# Exploring a nanobody interface with a VOC domain-containing protein

The target, a VOC domain-containing protein: MTARGSAASIAPHTPCSHPLGRIAMLHHLSLGVSAIDTSVTFYDAVLGALGYVRVWSDLAPGTDDQAVGYGWAGGGDKLALKQSTAVPLAAGAGFHLAFSAASTAAVDAFYAAALQYGGRCNGAPGLRPDYGDDYYAAFVIDPDGHRIEAVHNQPAG

The starting nanobody: QLQLVESGGGLVQAGGSMRLSCAASGTISDYKMGWHRQAPGKQRELVAKIYGGKAYYDDSVKGRFTISRDNTKNTVYLQMNSLKVEDTAVYYCAARPKEHFYPAYWGQGTQVTVSS

Here is the predicted structure of the unmutated complex.
Amino acid sequence: MTARGSAASIAPHTPCSHPLGRIAMLHHLSLGVSAIDTSVTFYDAVLGALGYVRVWSDLAPGTDDQAVGYGWAGGGDKLALKQSTAVPLAAGAGFHLAFSAASTAAVDAFYAAALQYGGRCNGAPGLRPDYGDDYYAAFVIDPDGHRIEAVHNQPAG
Amino acid sequence: QLQLVESGGGLVQAGGSMRLSCAASGTISDYKMGWHRQAPGKQRELVAKIYGGKAYYDDSVKGRFTISRDNTKNTVYLQMNSLKVEDTAVYYCAARPKEHFYPAYWGQGTQVTVSS
């Protein structure tokens, strides 16, 4: 049996010339955090393992609007962390945030970094066949109780 | 859609002074305006921000840098005195709507290089 291994790349399209052109469904997300310095240490590590970086920060002392943004180097932020006094910070059951990982090794590194920097296990790295044959993921809980996941999943072809 | 253009960067010796300008394409009076900087290999970090008449500074520049704004010219300034080699970075102007924690608009940046 011959595997169809070539990646089907979808050619880039200019807007308005092909109705099936692509924009990202989720433009950005933000999370409230109780101790932004702790959260920055955690997210620098876990998102760094996936190849994402902190792209901007405002940690000015004595202000109530401290925040940082994460994304690809040279790009805009896709995830912001905001210092907050709101309760509850985590949305609770039924919510989690999944980050794309470029490899299974990146998923493993994400998980290890989370456990090192104040997160908790919510599912060790491994295949999840119920979600698809190539769905490889790890699940952790951040210092504020936010449920997060890293997933490597080959595009459906 | 607000556009921001920085100017005034360049080479300066340690101990020197430099003033950066950020020209906006529209009204800035309702924005929290700020300057961030990015040194090689680092993230873009806040240097100073101003809303209304109150300014806030990173500890590393407090007492040396002054942010100001001229709403009639839609321009924000950063006066940098007593410059140090560690101030070397690309400096970015940022505009943040007052209800937001994150910048909605960024300029393209201006290089500041401080030589010993």

The site combines a target strand, Arg54 to Asp58, with an adjoining acidic loop. The nanobody's framework pairs backbone to backbone with target Ser57, while its Lys32, Lys49 and Arg96 face the aspartates. Numbering is sequential along each chain, not an antibody scheme.

All structures here are predictions, and the binding outcomes are computed from them, not measured. Each variant is compared with the baseline, the best design so far.

## Tryptophan in place of Arg96, asparagine in place of Phe101

Q: In the binder's CDR3, Arg96 forms salt bridges with target Asp58 and Asp65, and Phe101 rests against target Lys82. What follows from swapping both?

A: The variant ranks far lower, with no reliable pose. Lost charge or tryptophan's bulk may be responsible.

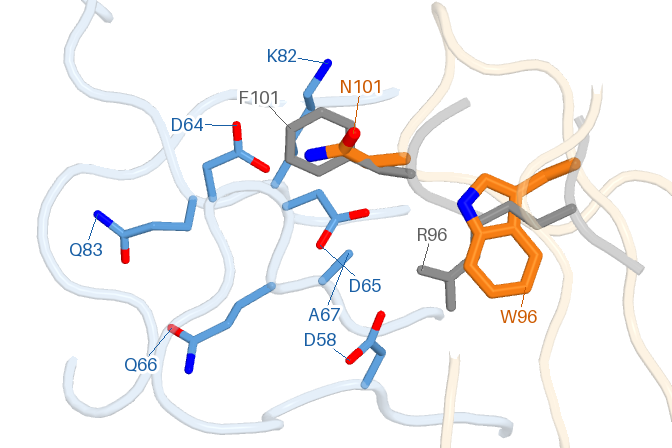
Tryptophan at 96 and asparagine at 101 near target Asp58, Asp65 and Lys82, with old side chains gray, new ones orange and target residues blue. Each close-up shows one of several predicted models, with close polar atoms joined by dashes; only those that persist from model to model count as bonds in the text.

## Tyrosine in place of Lys49 and of Phe101

Q: CDR2's Lys49 bridges target Asp58 and Asp65 and touches Thr63, while binder Phe101 meets target Lys82. How do two tyrosines fare?

A: Predicted affinity decreases sharply, and the binder's placement is uncertain. Removing a charge between two aspartates is a plausible cause, though neither swap is isolated.

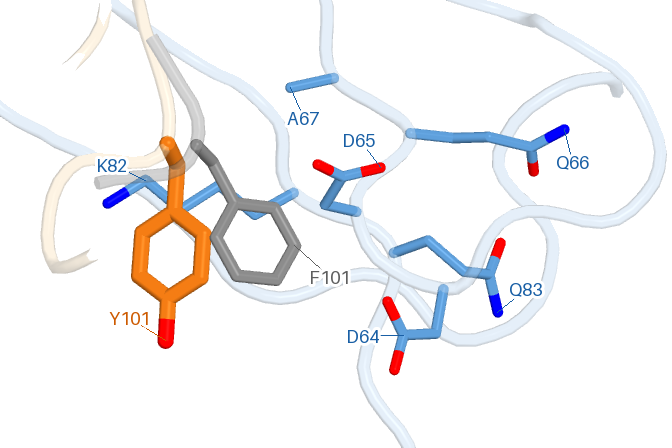
Tyrosine at 101, laid onto the earlier pose, near target Asp65 and Lys82.

## Lysine in place of Tyr51, aspartate in place of Pro97

Q: Neither Tyr51 in CDR2 nor Pro97 in CDR3 touches the target consistently. Does changing them matter?

A: The variant ranks higher and becomes the baseline. Lys51 forms a salt bridge with target Asp64 and lies against Asp65, while the framework gains hydrogen bonds to the target strand. Binder Asp97 finds no steady partner. Charge matching probably helps, but the swaps share the credit.

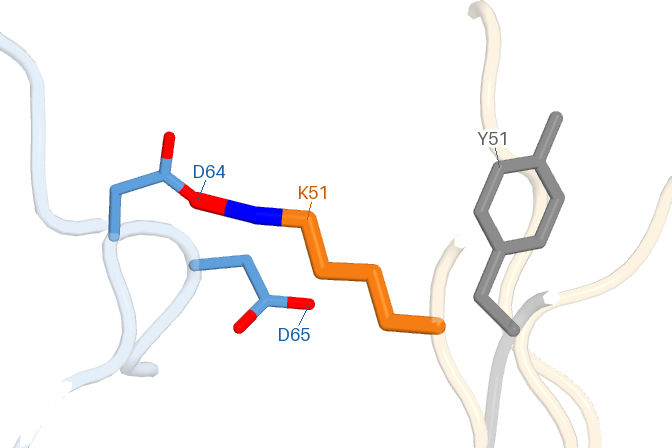
Lysine at 51 beside target Asp64 and Asp65, with the old binder laid onto the new pose.

## Asparagine in place of Tyr56, leucine in place of Arg96

Q: Binder Tyr56 touches target Thr63, and binder Arg96 pairs with target Asp58 and Asp65. What do smaller, neutral residues do?

A: Predicted binding is about the same, so the baseline stays. Asn56 still reaches Thr63, but Leu96 has no lasting contact. The contacts do not explain why losing the salt bridges costs so little.

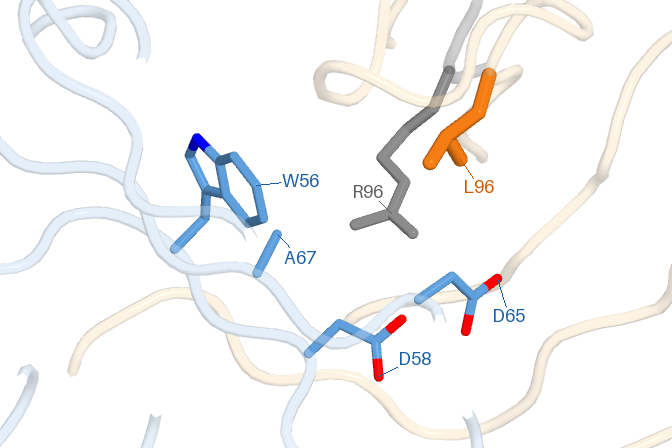
Leucine at 96 near target Trp56, Asp58 and Asp65.

## Histidine in place of Pro103

Q: CDR3's Pro103 only grazes target Asp77. What does histidine change?

A: The variant ranks about level and is not kept. His103 meets target His27 and His28, but binder Arg96 loses its salt bridge to target Asp65. Gains and losses may cancel.

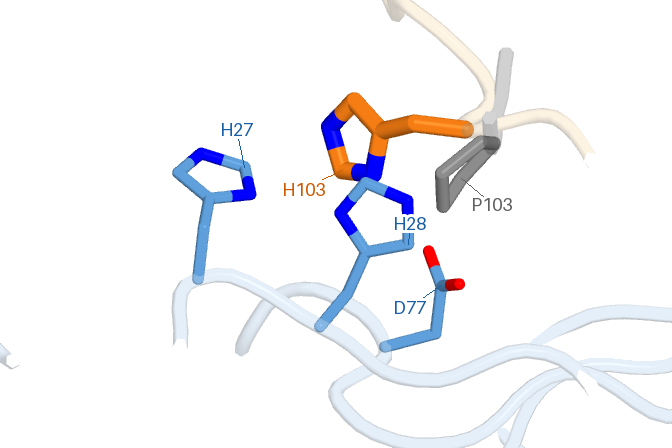
Histidine at 103 near target His27, His28 and Asp77.

## Arginine in place of Lys51

Q: Binder Lys51 pairs with target Asp64 and touches Asp65. How does another positive side chain compare?

A: Predicted affinity is essentially unchanged, and lysine stays. Arginine bridges both aspartates, but an extra salt bridge here apparently adds little.

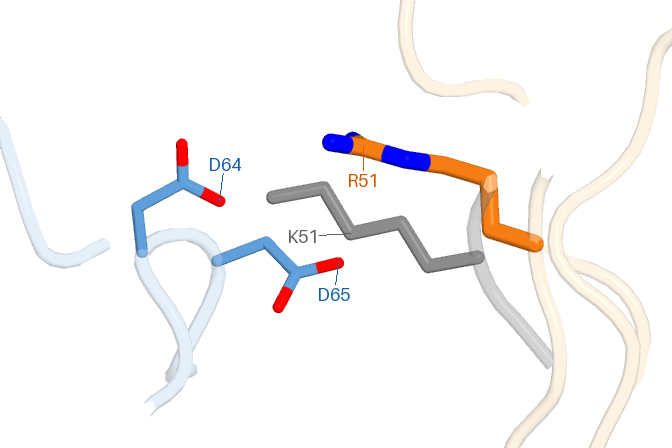
Arginine at 51 beside target Asp64 and Asp65, with the old binder laid onto the new pose.

## Arginine in place of Lys49, tyrosine in place of Phe101

Q: Binder Lys49 engages target Asp58, Thr63 and Asp65, and binder Phe101 lies against target Ser30 and Lys82. What comes of two conservative swaps?

A: The variant is predicted to bind far worse, and no trustworthy pose emerges. Arginine's broad tip may not fit where lysine does, or tyrosine's hydroxyl may be at fault.

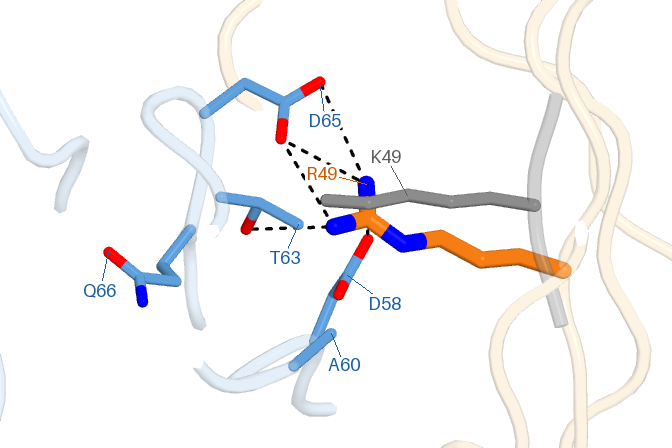
Arginine at 49 among target Asp58, Thr63 and Asp65.

## Asparagine in place of Lys51

Q: What if binder Lys51, the partner of target Asp64, becomes short and neutral?

A: The ranking holds about steady, and the baseline is retained. Asn51 makes no persistent contact, suggesting that the salt bridge alone does not explain the earlier gain from Lys51 and Asp97.

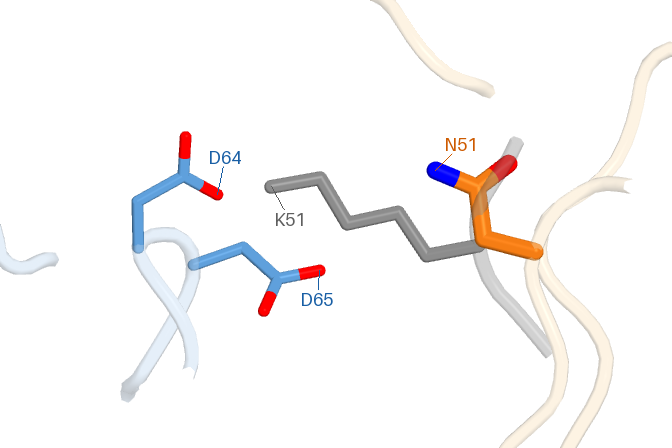
Asparagine at 51 near target Asp64 and Asp65.

## Asparagine in place of Phe101

Q: Binder Phe101 sits against target Ser30 and Lys82. How does asparagine do on its own?

A: Predicted affinity increases, and the swap joins the baseline. Asn101 hydrogen-bonds to the backbone of target Asp65, and the backbone of binder His100 bonds to target Lys82. A small polar group seems to suit this loop. The result also points to Trp96 as the first variant's likely problem.

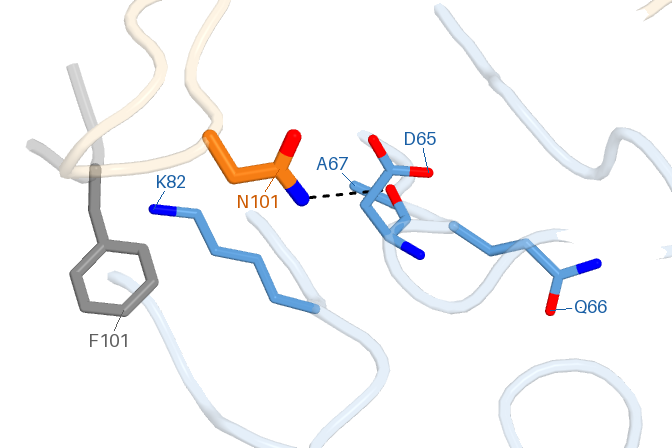
Asparagine at 101 near target Asp65 and Lys82, with the old binder laid onto the new pose.

## Arginine in place of Tyr102, methionine in place of Pro103

Q: Binder Tyr102 touches target His28 and hydrogen-bonds to Asp77, while binder Pro103 now rests on target Trp56. What happens when both change?

A: This variant is predicted to bind better, and both swaps are carried forward. Arg102 keeps the His28 contact, and Met103 stays on Trp56. No new partner explains the gain, though methionine may fit the ring better and arginine may suit the acidic surroundings.

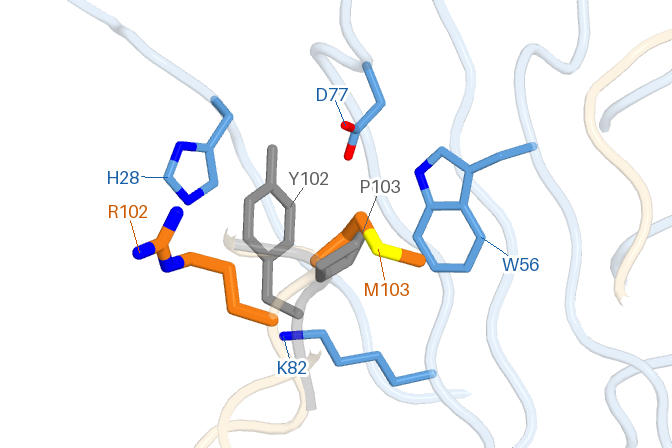
Arginine at 102 and methionine at 103 near target His28, Trp56 and Asp77.

## Glycine in place of Asn101, proline in place of Met103

Q: Binder Asn101 bonds to the backbone of target Asp65, and binder Met103 lies on target Trp56. Where does this pair of swaps rank?

A: It ranks lower. Gly101 only brushes the target, while Pro103 still meets Trp56. The missing hydrogen bond may matter, as may altered loop flexibility.

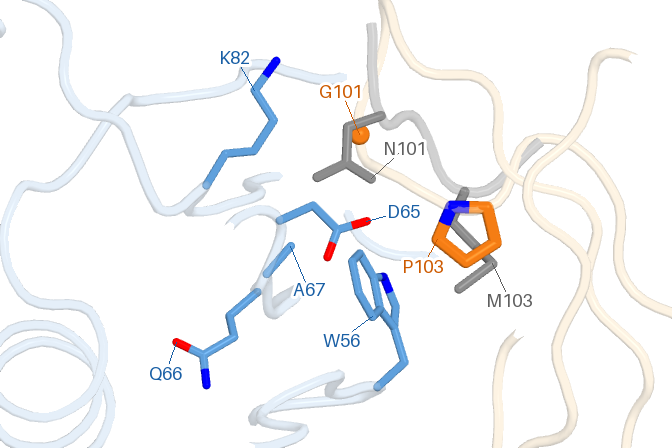
Glycine at 101 and proline at 103 near target Trp56, Asp65 and Lys82.

## Glycine in place of Lys51, glutamine in place of Arg96

Q: Binder Lys51 now bridges target Asp64 and Asp65. Binder Arg96 pairs with target Asp58 and bonds to the Asp65 backbone. What if both turn neutral?

A: Predicted affinity decreases greatly. Neither new residue holds a contact, and the framework loses hydrogen bonds to target Ser57. Each position tolerated a neutral residue earlier, so the losses may compound, or the remodelled CDR3 may depend more on Arg96.

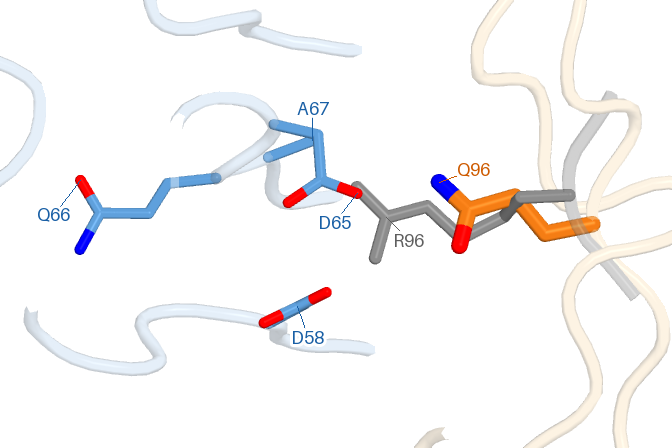
Glutamine at 96 near target Asp58 and Asp65.

## Aspartate in place of Gly52, phenylalanine in place of Arg96

Q: CDR2's Gly52 has no regular partner, whereas binder Arg96 engages target Asp58 and Asp65. How do an acid and an aromatic ring fare?

A: The variant ranks far lower. Neither makes steady contact, and binder His100 and Asn101 lose their baseline hydrogen bonds, although Asn101 gains one to target Lys82. Arg96 may help position this CDR3, and the acidic loop may repel the added aspartate.

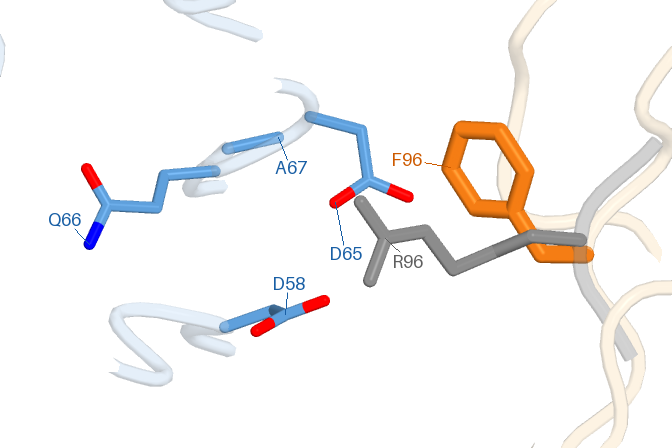
Phenylalanine at 96 near target Asp58 and Asp65.

## Glycine in place of Arg96, proline in place of Met103

Q: With CDR2 untouched, what comes of swapping binder Arg96, at target Asp58 and Asp65, and binder Met103, on target Trp56?

A: Binding is predicted to be far worse. Pro103 keeps the Trp56 contact, but Gly96 has no stable partner, and binder Asn101 loses its hydrogen bond to Asp65. This again suggests a supporting role for Arg96, though proline may contribute to the drop.

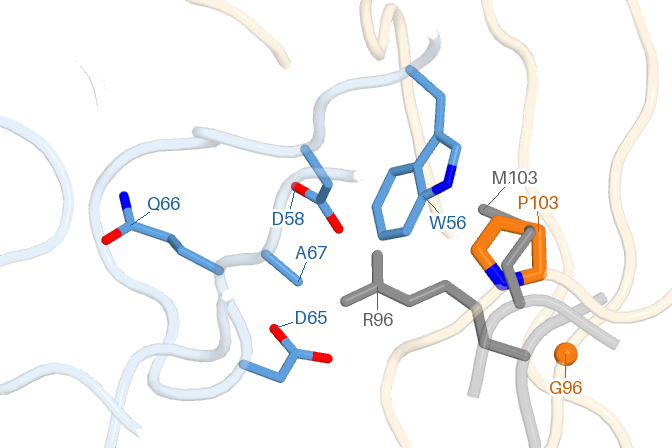
Glycine at 96 and proline at 103 near target Trp56, Asp58 and Asp65.

## Histidine in place of Lys32, methionine in place of Lys49

Q: CDR1's Lys32 pairs with target Asp65, and binder Lys49 engages target Asp58, Thr63 and Asp65. What does replacing both lysines do?

A: The design ranks far lower and cannot be placed with confidence. Methionine is neutral and histidine mostly so, which probably leaves the aspartates short of partners.

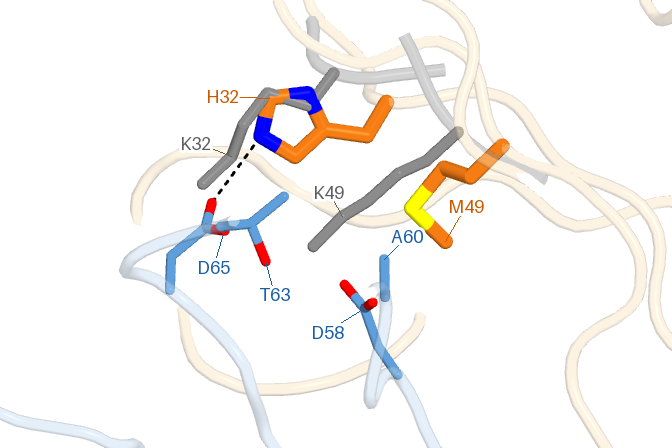
Histidine at 32 and methionine at 49 near target Asp58, Thr63 and Asp65.

## Serine in place of Lys49, aspartate in place of Asn101

Q: Binder Lys49 bridges target Asp58 and Asp65, and binder Asn101 bonds to the latter's backbone. How do serine and aspartate compare?

A: Predicted affinity decreases steeply. Asp101 gains a salt bridge to target Lys82, but Ser49 makes no steady contact, and framework hydrogen bonds to target Ser57 are lost. The new pairing apparently cannot compensate.

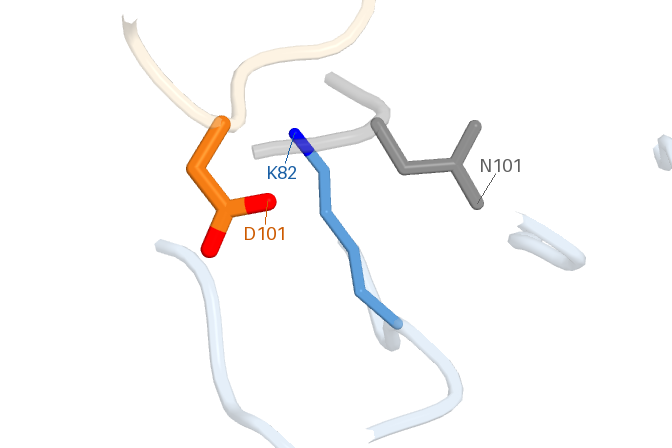
Aspartate at 101 beside target Lys82, with the old binder laid onto the new pose.

## The resulting design and what the target wants

The best design overall: QLQLVESGGGLVQAGGSMRLSCAASGTISDYKMGWHRQAPGKQRELVAKIKGGKAYYDDSVKGRFTISRDNTKNTVYLQMNSLKVEDTAVYYCAARDKEHNRMAYWGQGTQVTVSS

It carries Lys51, Asp97, Asn101, Arg102 and Met103. It ranks far higher than the start, with a confidently modelled interface.

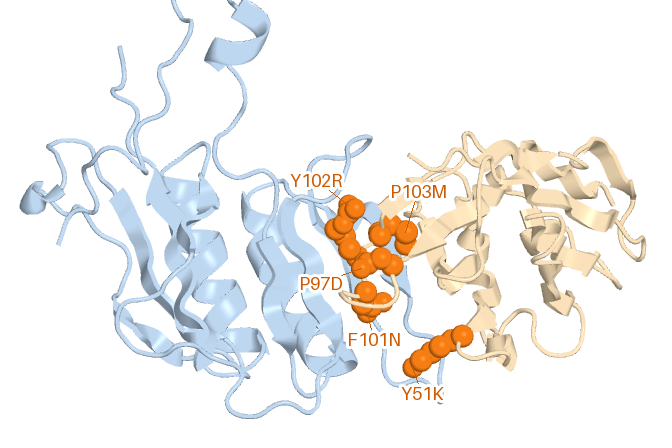
The final complex, with the target pale blue, the binder pale orange and side chains that differ from the start as orange spheres.

The predictions favor positive side chains facing target Asp58 and Asp65, supplied by binder Lys32, Lys49 and Arg96. Every variant replacing Lys49 ranks far lower, as does every one replacing Arg96 in the final CDR3, although each includes a second swap. Binder position 51 is more forgiving, accepting lysine, arginine or asparagine.

In CDR3, they favor asparagine at 101 to hydrogen-bond with the target loop's backbone, and Arg102 with Met103 against target His28 and Trp56. Framework residues His36, Gln43, Arg44, Leu46 and Trp106 hold the target strand in the model, though no swap tests them. The changes to avoid are those that strip positive charge from the central aspartates' surroundings or give up the hydrogen bond at binder position 101.